Refining a nanobody against a DUF695 domain-containing protein

The target is a DUF695 domain-containing protein from Actinomycetota, or possibly one domain of it: MRAYLPMTIDGVRNFYLQKSCVPEIVYAPTIKFITANPELDDEEAEYEISMIAARASGGFVIAVELAEKEVSQHNEETIEILHEIIWDRVEALFVYDSVEDELTWYATQEVGDYLQSVGNK

The binder is a nanobody (VHH) that starts as: QVKLEESGGGLVQAGGSLRLSCAASGRNVSRYVIGWFRQTPGKERELVAAIGGRSGSTHYADSVKGRFTISRDNAKSTVYLQMNSLKPEDTAVYYCAAGRGPFFFAYWGPGTQVTVSS

Backbone model:
Amino acid sequence: MRAYLPMTIDGVRNFYLQKSCVPEIVYAPTIKFITANPELDDEEAEYEISMIAARASGGFVIAVELAEKEVSQHNEETIEILHEIIWDRVEALFVYDSVEDELTWYATQEVGDYLQSVGNK
Amino acid sequence: QVKLEESGGGLVQAGGSLRLSCAASGRNVSRYVIGWFRQTPGKERELVAAIGGRSGSTHYADSVKGRFTISRDNAKSTVYLQMNSLKPEDTAVYYCAAGRGPFFFAYWGPGTQVTVSS
């Protein structure tokens, strides 16, 4: 299943450098969420979850792929996971624009270049 | 609403090149992720390449890395797929698609056939 990790820029940088993270919260289009929103198809539900993660973020969302055996509990909009998430599971970086309420996609292979372009301060 | 139209398909010999064009129109279309997909009979469509709207960020399937290049000309509202070193296994119907991210493609073109002969 695809899941969405809200992050700050420092969170993204640390995950990229350490190649792992223990996320504070993991958003996912759970069965409970889909059942509560029957007007949404699966793609619409996943998009809505990505935006929920974005609005809860510090400006960034990381999309990851998880196996069902890695998930210990399904809440309404979130999941609990058994282990840290390794960088190999990352499928996308999204930069959140809170003014336009929009996500901008960056491919995983370009995350290093993106982080260099915004610097350390 | 976004409208997509592919062009540039055709018959080419193995080792040859083709350039596909995707004309995209609609409000704020320059902000959409545009992807190229391909499909052979009896198989599901597979993502070949994608390009971000604002970021210009690109992604390629492993099977086409180093051979295919996706590019975007916002002044012409067109996305290109340059296909080099073509192989018979690249034979497929190629579709242009648009969405708000690389996972959600809501708009699709009618497709263009690419045939690579040996």
């Amino acid at each position: 299943m695809r899941a969405y990790l809200p992050m700050t820029i420092d969170g993204v940088r640390n995950f990229y450098l350490q190649k792992s993270c223990v996320p504070e919260i993991v958003y996912a289009p759970t069965i409970k969420f889909i059942t509560a929103n029957p007007e949404l198809d699966d793609e619409e539900a996943e998009y809505e979850i990505s935006m929920i993660a974005a609005r809860a973020s510090g400006g960034f969302v990381i999309a990851v792929e998880l196996a069902e055996k890695e998930v210990s509990q399904h809440n309404e909009e979130t999941i609990e996971i058994l282990h840290e998430i390794i960088w190999d599971r990352v499928e996308a970086l999204f930069v959140y624009d809170s003014v336009e309420d929009e996500l901008t996609w960056y491919a995983t292979q370009e995350v290093g270049d993106y982080l260099q372009s915004v610097g350390n301060k | 609403q976004v409208k997509l139209e592919e062009s540039g398909g055709g018959l080419v010999q193995a080792g040859g090149s083709l350039r596909l064009s995707c004309a995209a129109s609609g409000r704020n279309v320059s902000r959409y992720v545009i992807g190229w997909f391909r499909q052979t009979p009896g198989k599901e469509r597979e993502l070949v390449a994608a390009i971000g709207g604002r970021s210009g960020s690109t992604h390629y399937a492993d099977s086409v890395k180093g051979r295919f290049t996706i590019s975007r000309d916002n002044a012409k509202s067109t996305v290109y797929l340059q296909m080099n070193s073509l192989k018979p296994e690249d034979t497929a119907v190629y579709y242009c698609a648009a969405g708000r991210g690389p996972f959600f493609f809501a708009y699709w073109g009618p497709g263009t056939q690419v045939t690579v002969s040996s």

The target site combines an acidic helix carrying Glu43, Glu46 and Tyr47, strands carrying Phe94, Glu102, Trp105 and Tyr106, and a helical stretch with Glu110. The nanobody meets it with its three binding loops, CDR1, CDR2 and CDR3. Residues are numbered sequentially along each chain, not by an antibody scheme.

All structures here, and all gains or losses in binding, are computed rather than measured. Each round makes one replacement in the parent sequence, meaning the best nanobody so far.

Round 1. Ser57 in CDR2 rests against target Tyr106 and hydrogen bonds to target Glu110 and the backbone of target Ala107. What does Ser57 to Arg do?

Result: The variant underperforms badly in silico, and the parent sequence stays. It cannot be placed reliably on the target. Arginine might seem a natural partner for a glutamate, but it is probably too long for a spot where a small hydroxyl makes close hydrogen bonds.

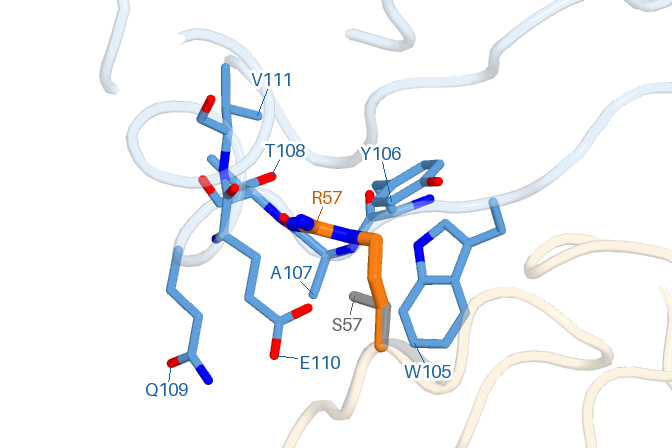
Ser57 to Arg is overlaid on the parent's pose, with the old side chain gray, the new one orange and target residues, including Tyr106, Ala107 and Glu110, blue. Here and below, any dashes link polar atoms that lie close in one sampled model; some don't hold up in repeat predictions, and the text doesn't count them.

Round 2. Gly52 in CDR2 only grazes target Trp105. How does Gly52 to Asn fare?

Result: It is far inferior by the score and is dropped. Asn52 packs against target Trp105 and bonds to its backbone, and binder Phe104 reaches target Ser50. However, binder Ala50 and Ser55 lose their contacts with Trp105, and binder Arg54 loses its salt bridge to target Asp97. The added side chain seems to gain its contacts by displacing its neighbours.

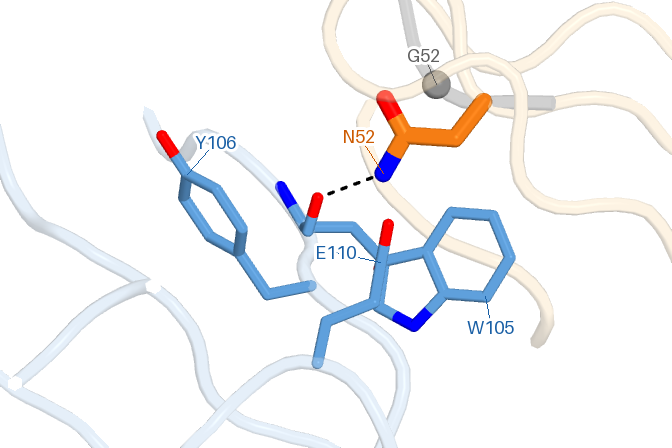
Gly52 to Asn is shown with target Trp105, Tyr106 and Glu110.

Round 3. Pro102 in CDR3 lies against target Phe94 and Trp105. What follows from Pro102 to Met?

Result: Methionine underperforms in silico, so proline stays. Met102 keeps Trp105 but loses Phe94, while binder Ser57 gains a contact with Trp105 and binder Ala50 loses one. The compact proline ring probably fits between the two aromatics better than a flexible chain does.

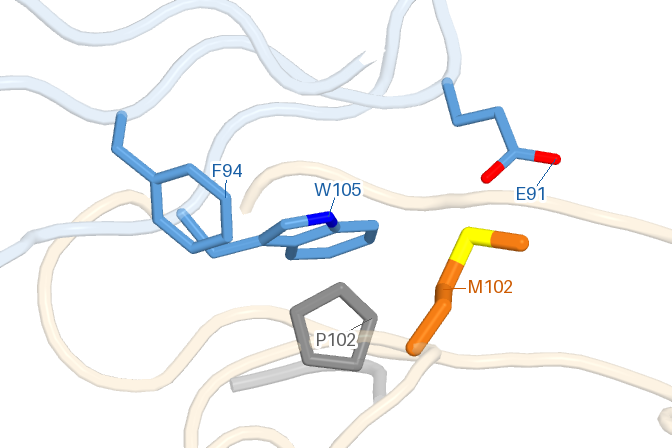
Pro102 to Met is shown with target Glu91, Phe94 and Trp105.

Round 4. Binder Ser57 still contacts target Tyr106, Ala107 and Glu110. How does Ser57 to Asp compare?

Result: By the score it is far inferior, and it is discarded. No dependable pose emerges. A plausible cause is that aspartate removes a hydrogen bond donor and puts a negative charge beside Glu110.

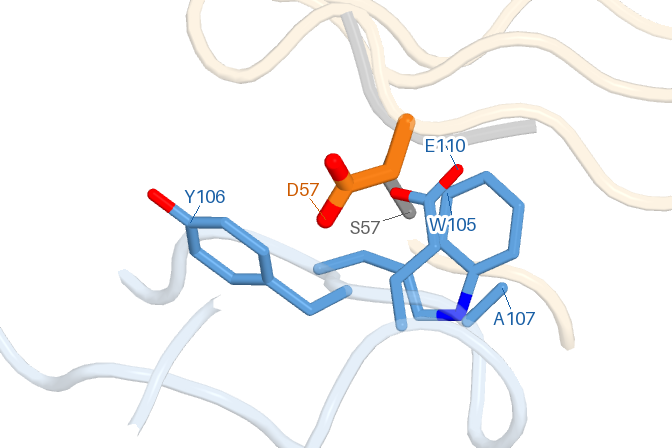
Ser57 to Asp is overlaid on the parent's pose near target Tyr106, Ala107 and Glu110.

Round 5. Gly101 in CDR3 has no consistent contact with the target. What happens with Gly101 to Leu?

Result: This variant outperforms the parent sequence in silico and takes its place. Leu101 packs against target Glu46, Tyr47 and Phe94. It appears to fill unused space between helix and strand, burying nonpolar surface without costing other contacts.

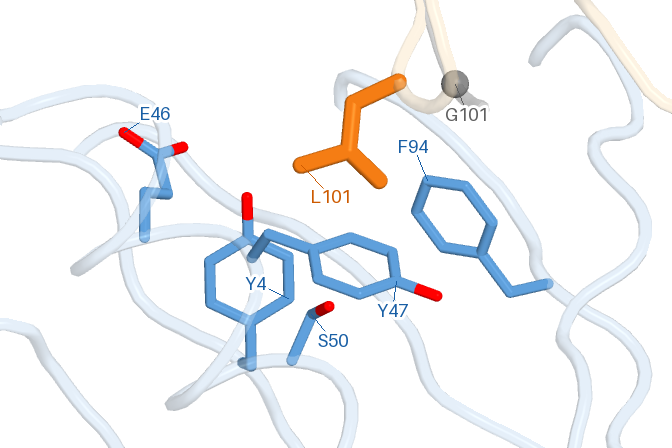
Gly101 to Leu is shown with target Tyr4, Glu46, Tyr47, Ser50 and Phe94.

Round 6. In the new parent sequence, Ser57 retains its contacts with target Tyr106, Ala107 and Glu110. What is the effect of Ser57 to Tyr?

Result: It underperforms by a wide margin in silico and is not kept. The pose is too uncertain to assign contacts. Tyrosine has a hydroxyl too, but its bulky ring presumably carries that group well past serine's partners.

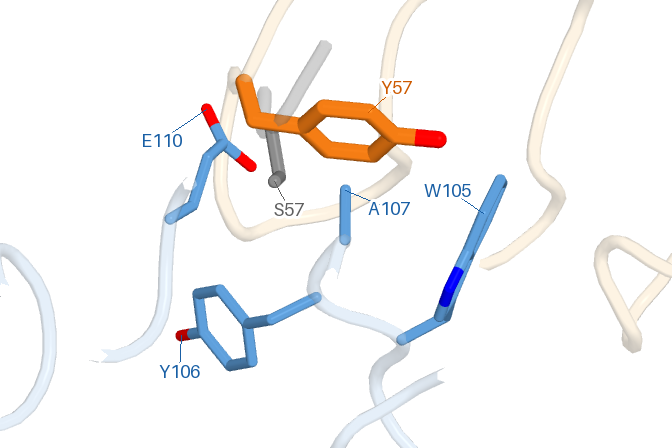
Ser57 to Tyr is shown with target Trp105, Tyr106, Ala107 and Glu110.

Round 7. Binder Ser57 has the same three target partners. What does Ser57 to Asp do now that the binder carries Leu101?

Result: Again it is far inferior by the score, with no trustworthy pose, and serine stays. The gain in CDR3 apparently cannot offset a mismatch in CDR2.

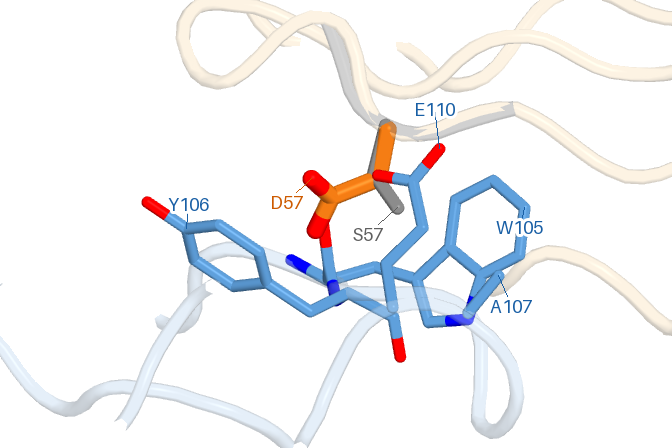
Ser57 to Asp is laid onto the parent's pose beside target Tyr106, Ala107 and Glu110.

Round 8. Ser55 in CDR2 hydrogen bonds to the backbone of target Trp105 and touches target Tyr106. How does Ser55 to Ile turn out?

Result: The replacement is inferior by the score and is set aside. Ile55 trades both contacts for packing against target Thr104. Its side chain cannot hydrogen bond, which likely accounts for the loss.

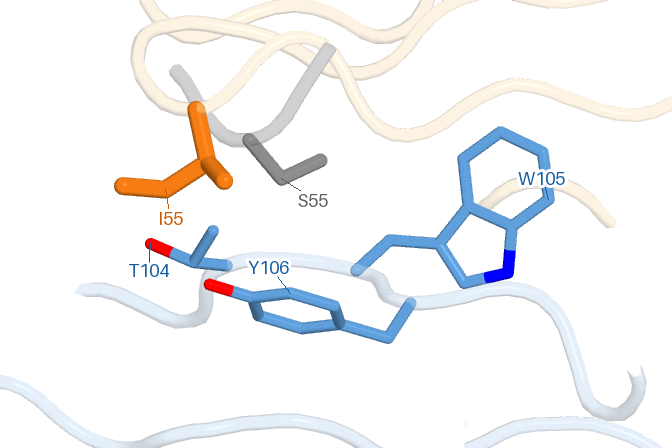
Ser55 to Ile is shown with target Thr104, Trp105 and Tyr106.

Round 9. Val33 in CDR1 leans on target Trp105. What comes of Val33 to Ile?

Result: Isoleucine is superior by the score and joins Leu101 in the parent sequence. Its partner is still Trp105, so the contacts alone do not explain the gain. The extra carbon may give a closer fit to the ring.

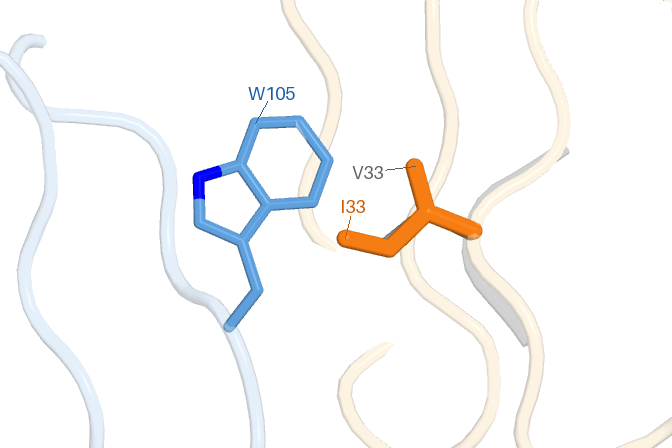
Val33 to Ile is shown with target Trp105.

Round 10. Binder Ile33 now sits against target Trp105. What about Ile33 to Leu, its isomer?

Result: Leucine underperforms heavily in silico, and isoleucine remains. Leu33 also touches Trp105, leaving no lost contact to blame. Valine and isoleucine both branch next to the backbone, whereas leucine branches farther out, so shape may be what matters.

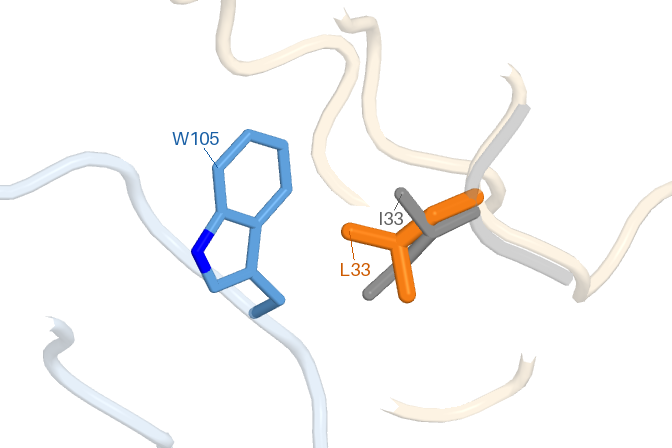
Ile33 to Leu is shown with target Trp105.

Round 11. Arg100 in CDR3 currently forms a salt bridge with target Glu43 and lies against target Tyr47. Where does Arg100 to Gly lead?

Result: The variant is far inferior by the score and is dropped. Gly100 merely brushes Glu43. The backbone of binder Tyr60 gains a hydrogen bond to target Gln109, while binder Arg31 stops packing against target Glu102. Losing both charge pairing and packing at the acidic helix is the likely cost, and glycine may also loosen the loop.

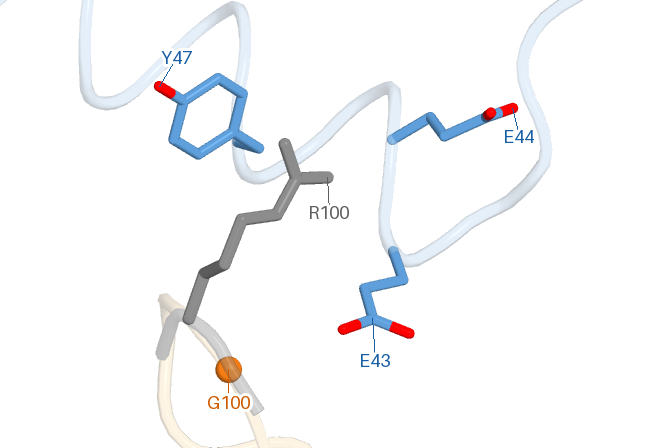
Arg100 to Gly is shown with target Glu43, Glu44 and Tyr47.

Round 12. Phe104 in CDR3 presses against target Asp42, Glu43 and Glu46. How does Phe104 to Leu perform?

Result: It outperforms the parent sequence in silico and is carried forward. Leu104 keeps Glu43 and Glu46, binder Phe103 picks up target Ala92, and binder Ala106 reaches Glu43. A smaller aliphatic group may suit these carboxylates better than an aromatic ring and let the loop settle closer.

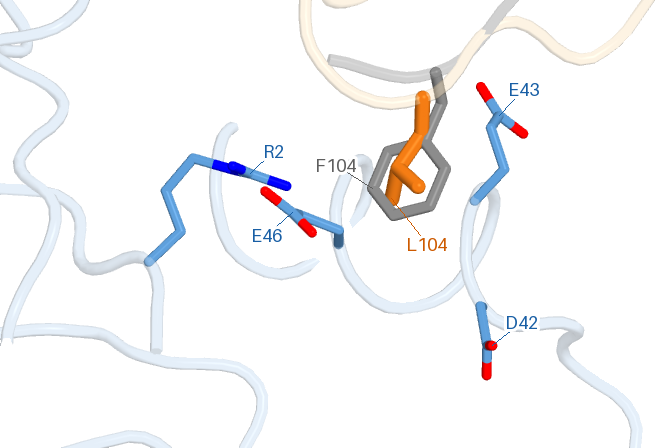
Phe104 to Leu is shown with target Arg2, Asp42, Glu43 and Glu46.

Round 13. Thr58 in CDR2 hydrogen bonds to target Glu110 through both backbone and side chain. What does Thr58 to Asn bring?

Result: It underperforms sharply in silico, so threonine stays. Both bonds give way to a backbone bond with target Gln109. Binder Arg100 swaps its salt bridge to target Glu43 for a hydrogen bond to target Tyr47, and binder Arg54 adds packing against target Glu102. Threonine's hydroxyl probably holds Glu110 in a geometry that the amide cannot match.

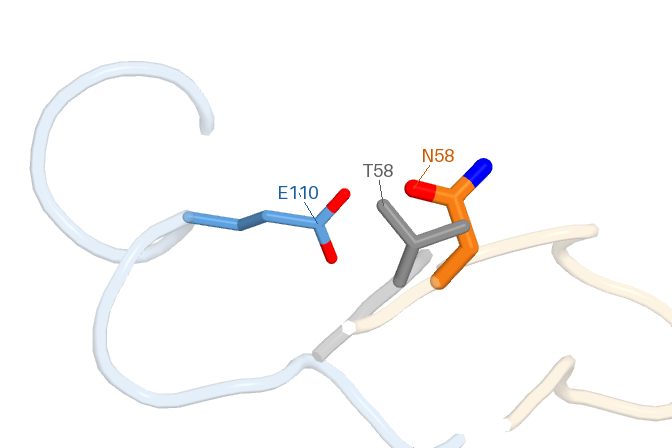
Thr58 to Asn is shown with target Glu110.

Round 14. His59 in CDR2 flanks target Trp105. What happens with His59 to Ile?

Result: Isoleucine is inferior by the score and is not adopted. It still touches Trp105, but binder Ala50 no longer does, and binder Thr58 loses its side-chain bond to target Glu110. A flat ring may fit here with less disturbance than a branched chain.

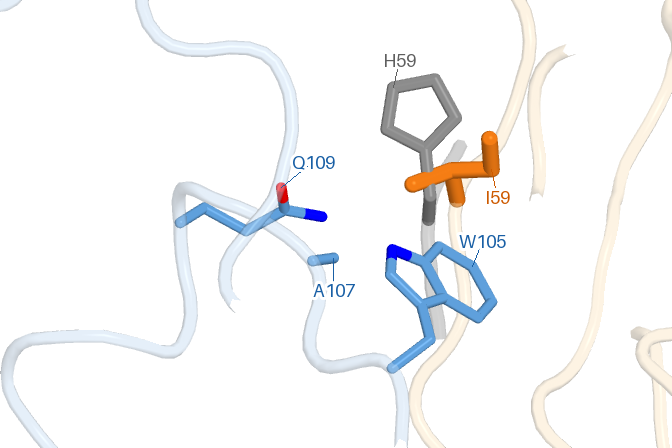
His59 to Ile is shown with target Trp105, Ala107 and Gln109.

Round 15. Binder Pro102 still spans target Phe94 and Trp105. How does Pro102 to Ile fare?

Result: The variant underperforms in silico, and proline is retained. Like methionine, isoleucine keeps Trp105 and loses Phe94. Binder Phe103 also leaves target Ala92, and binder Thr58 loses its side-chain bond to target Glu110. Both replacements suggest that proline supplies a shape and rigidity that hydrophobicity alone does not.

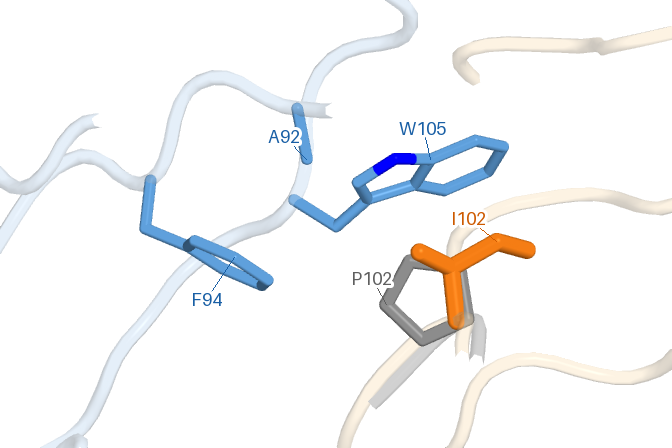
Pro102 to Ile is shown with target Ala92, Phe94 and Trp105.

Round 16. Binder Leu104 rests on target Glu43 and Glu46. What is the effect of Leu104 to Glu?

Result: By the score it is far inferior, and leucine stays. Glu104 still touches Glu43 but brings its charge close to both target glutamates. Binder Arg100 loses its salt bridge to Glu43, and binder Ala106 loses its packing there. Charge repulsion is the likely cause.

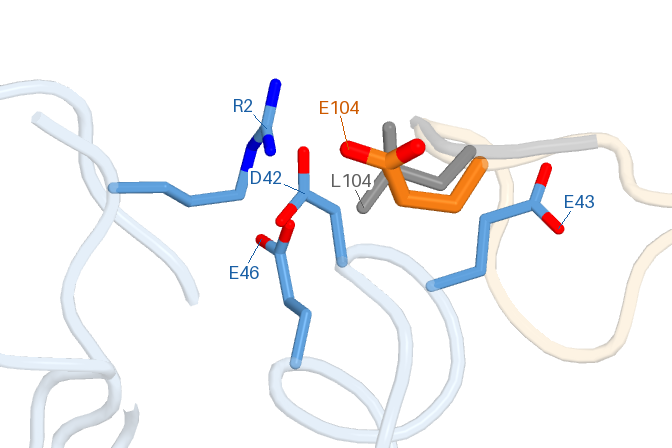
Leu104 to Glu is shown with target Arg2, Asp42, Glu43 and Glu46.

Round 17. Arg54 in CDR2 makes a salt bridge with target Glu102. What follows from Arg54 to Pro?

Result: Proline underperforms greatly in silico and is discarded. The salt bridge disappears, and Pro54 only skims target Thr104. The lost charge probably matters, and proline may also strain the loop.

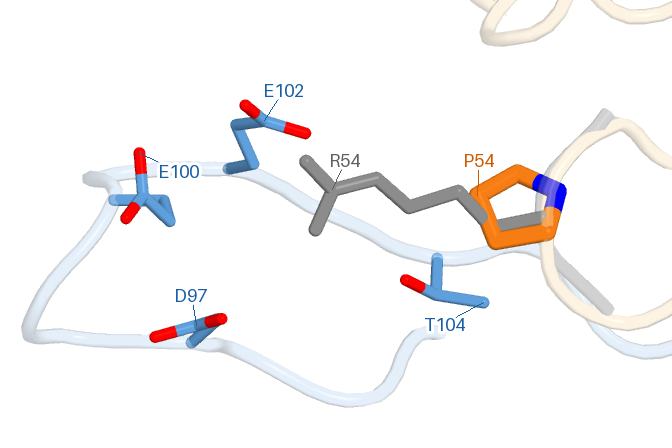
Arg54 to Pro is shown with target Asp97, Glu100, Glu102 and Thr104.

Round 18. Phe103 in CDR3 sits among target Arg2, Ala63, Glu91, Ala92 and Phe94. How does Phe103 to Trp compare?

Result: Tryptophan is far inferior by the score, so phenylalanine stays. Trp103 keeps all those partners, packs against target Tyr4 and hydrogen bonds to target Tyr4 and Glu46, yet binder Arg100 loses its salt bridge to target Glu43. The contacts explain so large a drop only in part. The bigger ring may crowd the pocket and shift the loop.

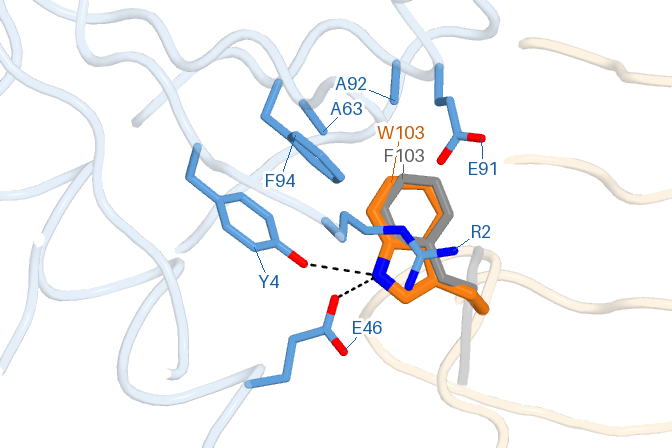
Phe103 to Trp is shown with target Arg2, Tyr4, Glu46, Ala63, Glu91, Ala92 and Phe94.

The best design combines Val33 to Ile, Gly101 to Leu and Phe104 to Leu. It far outperforms the starting nanobody in silico, and its interface is predicted with confidence.

Its sequence is: QVKLEESGGGLVQAGGSLRLSCAASGRNVSRYIIGWFRQTPGKERELVAAIGGRSGSTHYADSVKGRFTISRDNAKSTVYLQMNSLKPEDTAVYYCAAGRLPFLFAYWGPGTQVTVSS

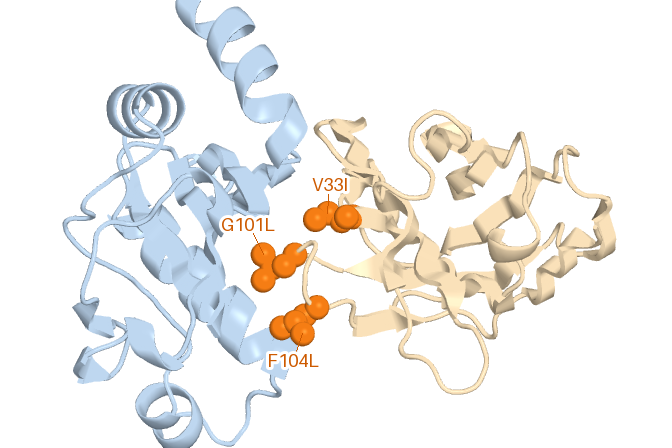
The whole final complex shows the target in pale blue, the binder in pale orange and the side chains that differ from the start as orange spheres.

Against this target, the predictions favor a closely fitted, mostly nonpolar core around target Phe94 and Trp105. Binder Ile33, Ala50 and His59 surround the tryptophan, Pro102 spans both rings, Leu101 links Phe94 to the helix, and Phe103 fills the neighbouring pocket. Shape appears to count for more than bulk, since leucine at binder position 33, isoleucine at 59, methionine or isoleucine at 102 and tryptophan at 103 are all disfavored.

Along the target stretch from Trp105 to Glu110, the predictions favor small binder residues: glycine at 52 and the hydroxyls of Ser55, Ser57 and Thr58. Larger or charged side chains are best avoided there, especially at 57, where no replacement tried gives a reliable pose.

At the acidic edges, predicted binding is best with binder Arg54 paired to target Glu102, which binder Arg31 also reaches, and binder Arg100 paired to target Glu43. Beside the helix, binder position 104 does best with a medium-sized, neutral leucine, and a negative charge there is strongly disfavored.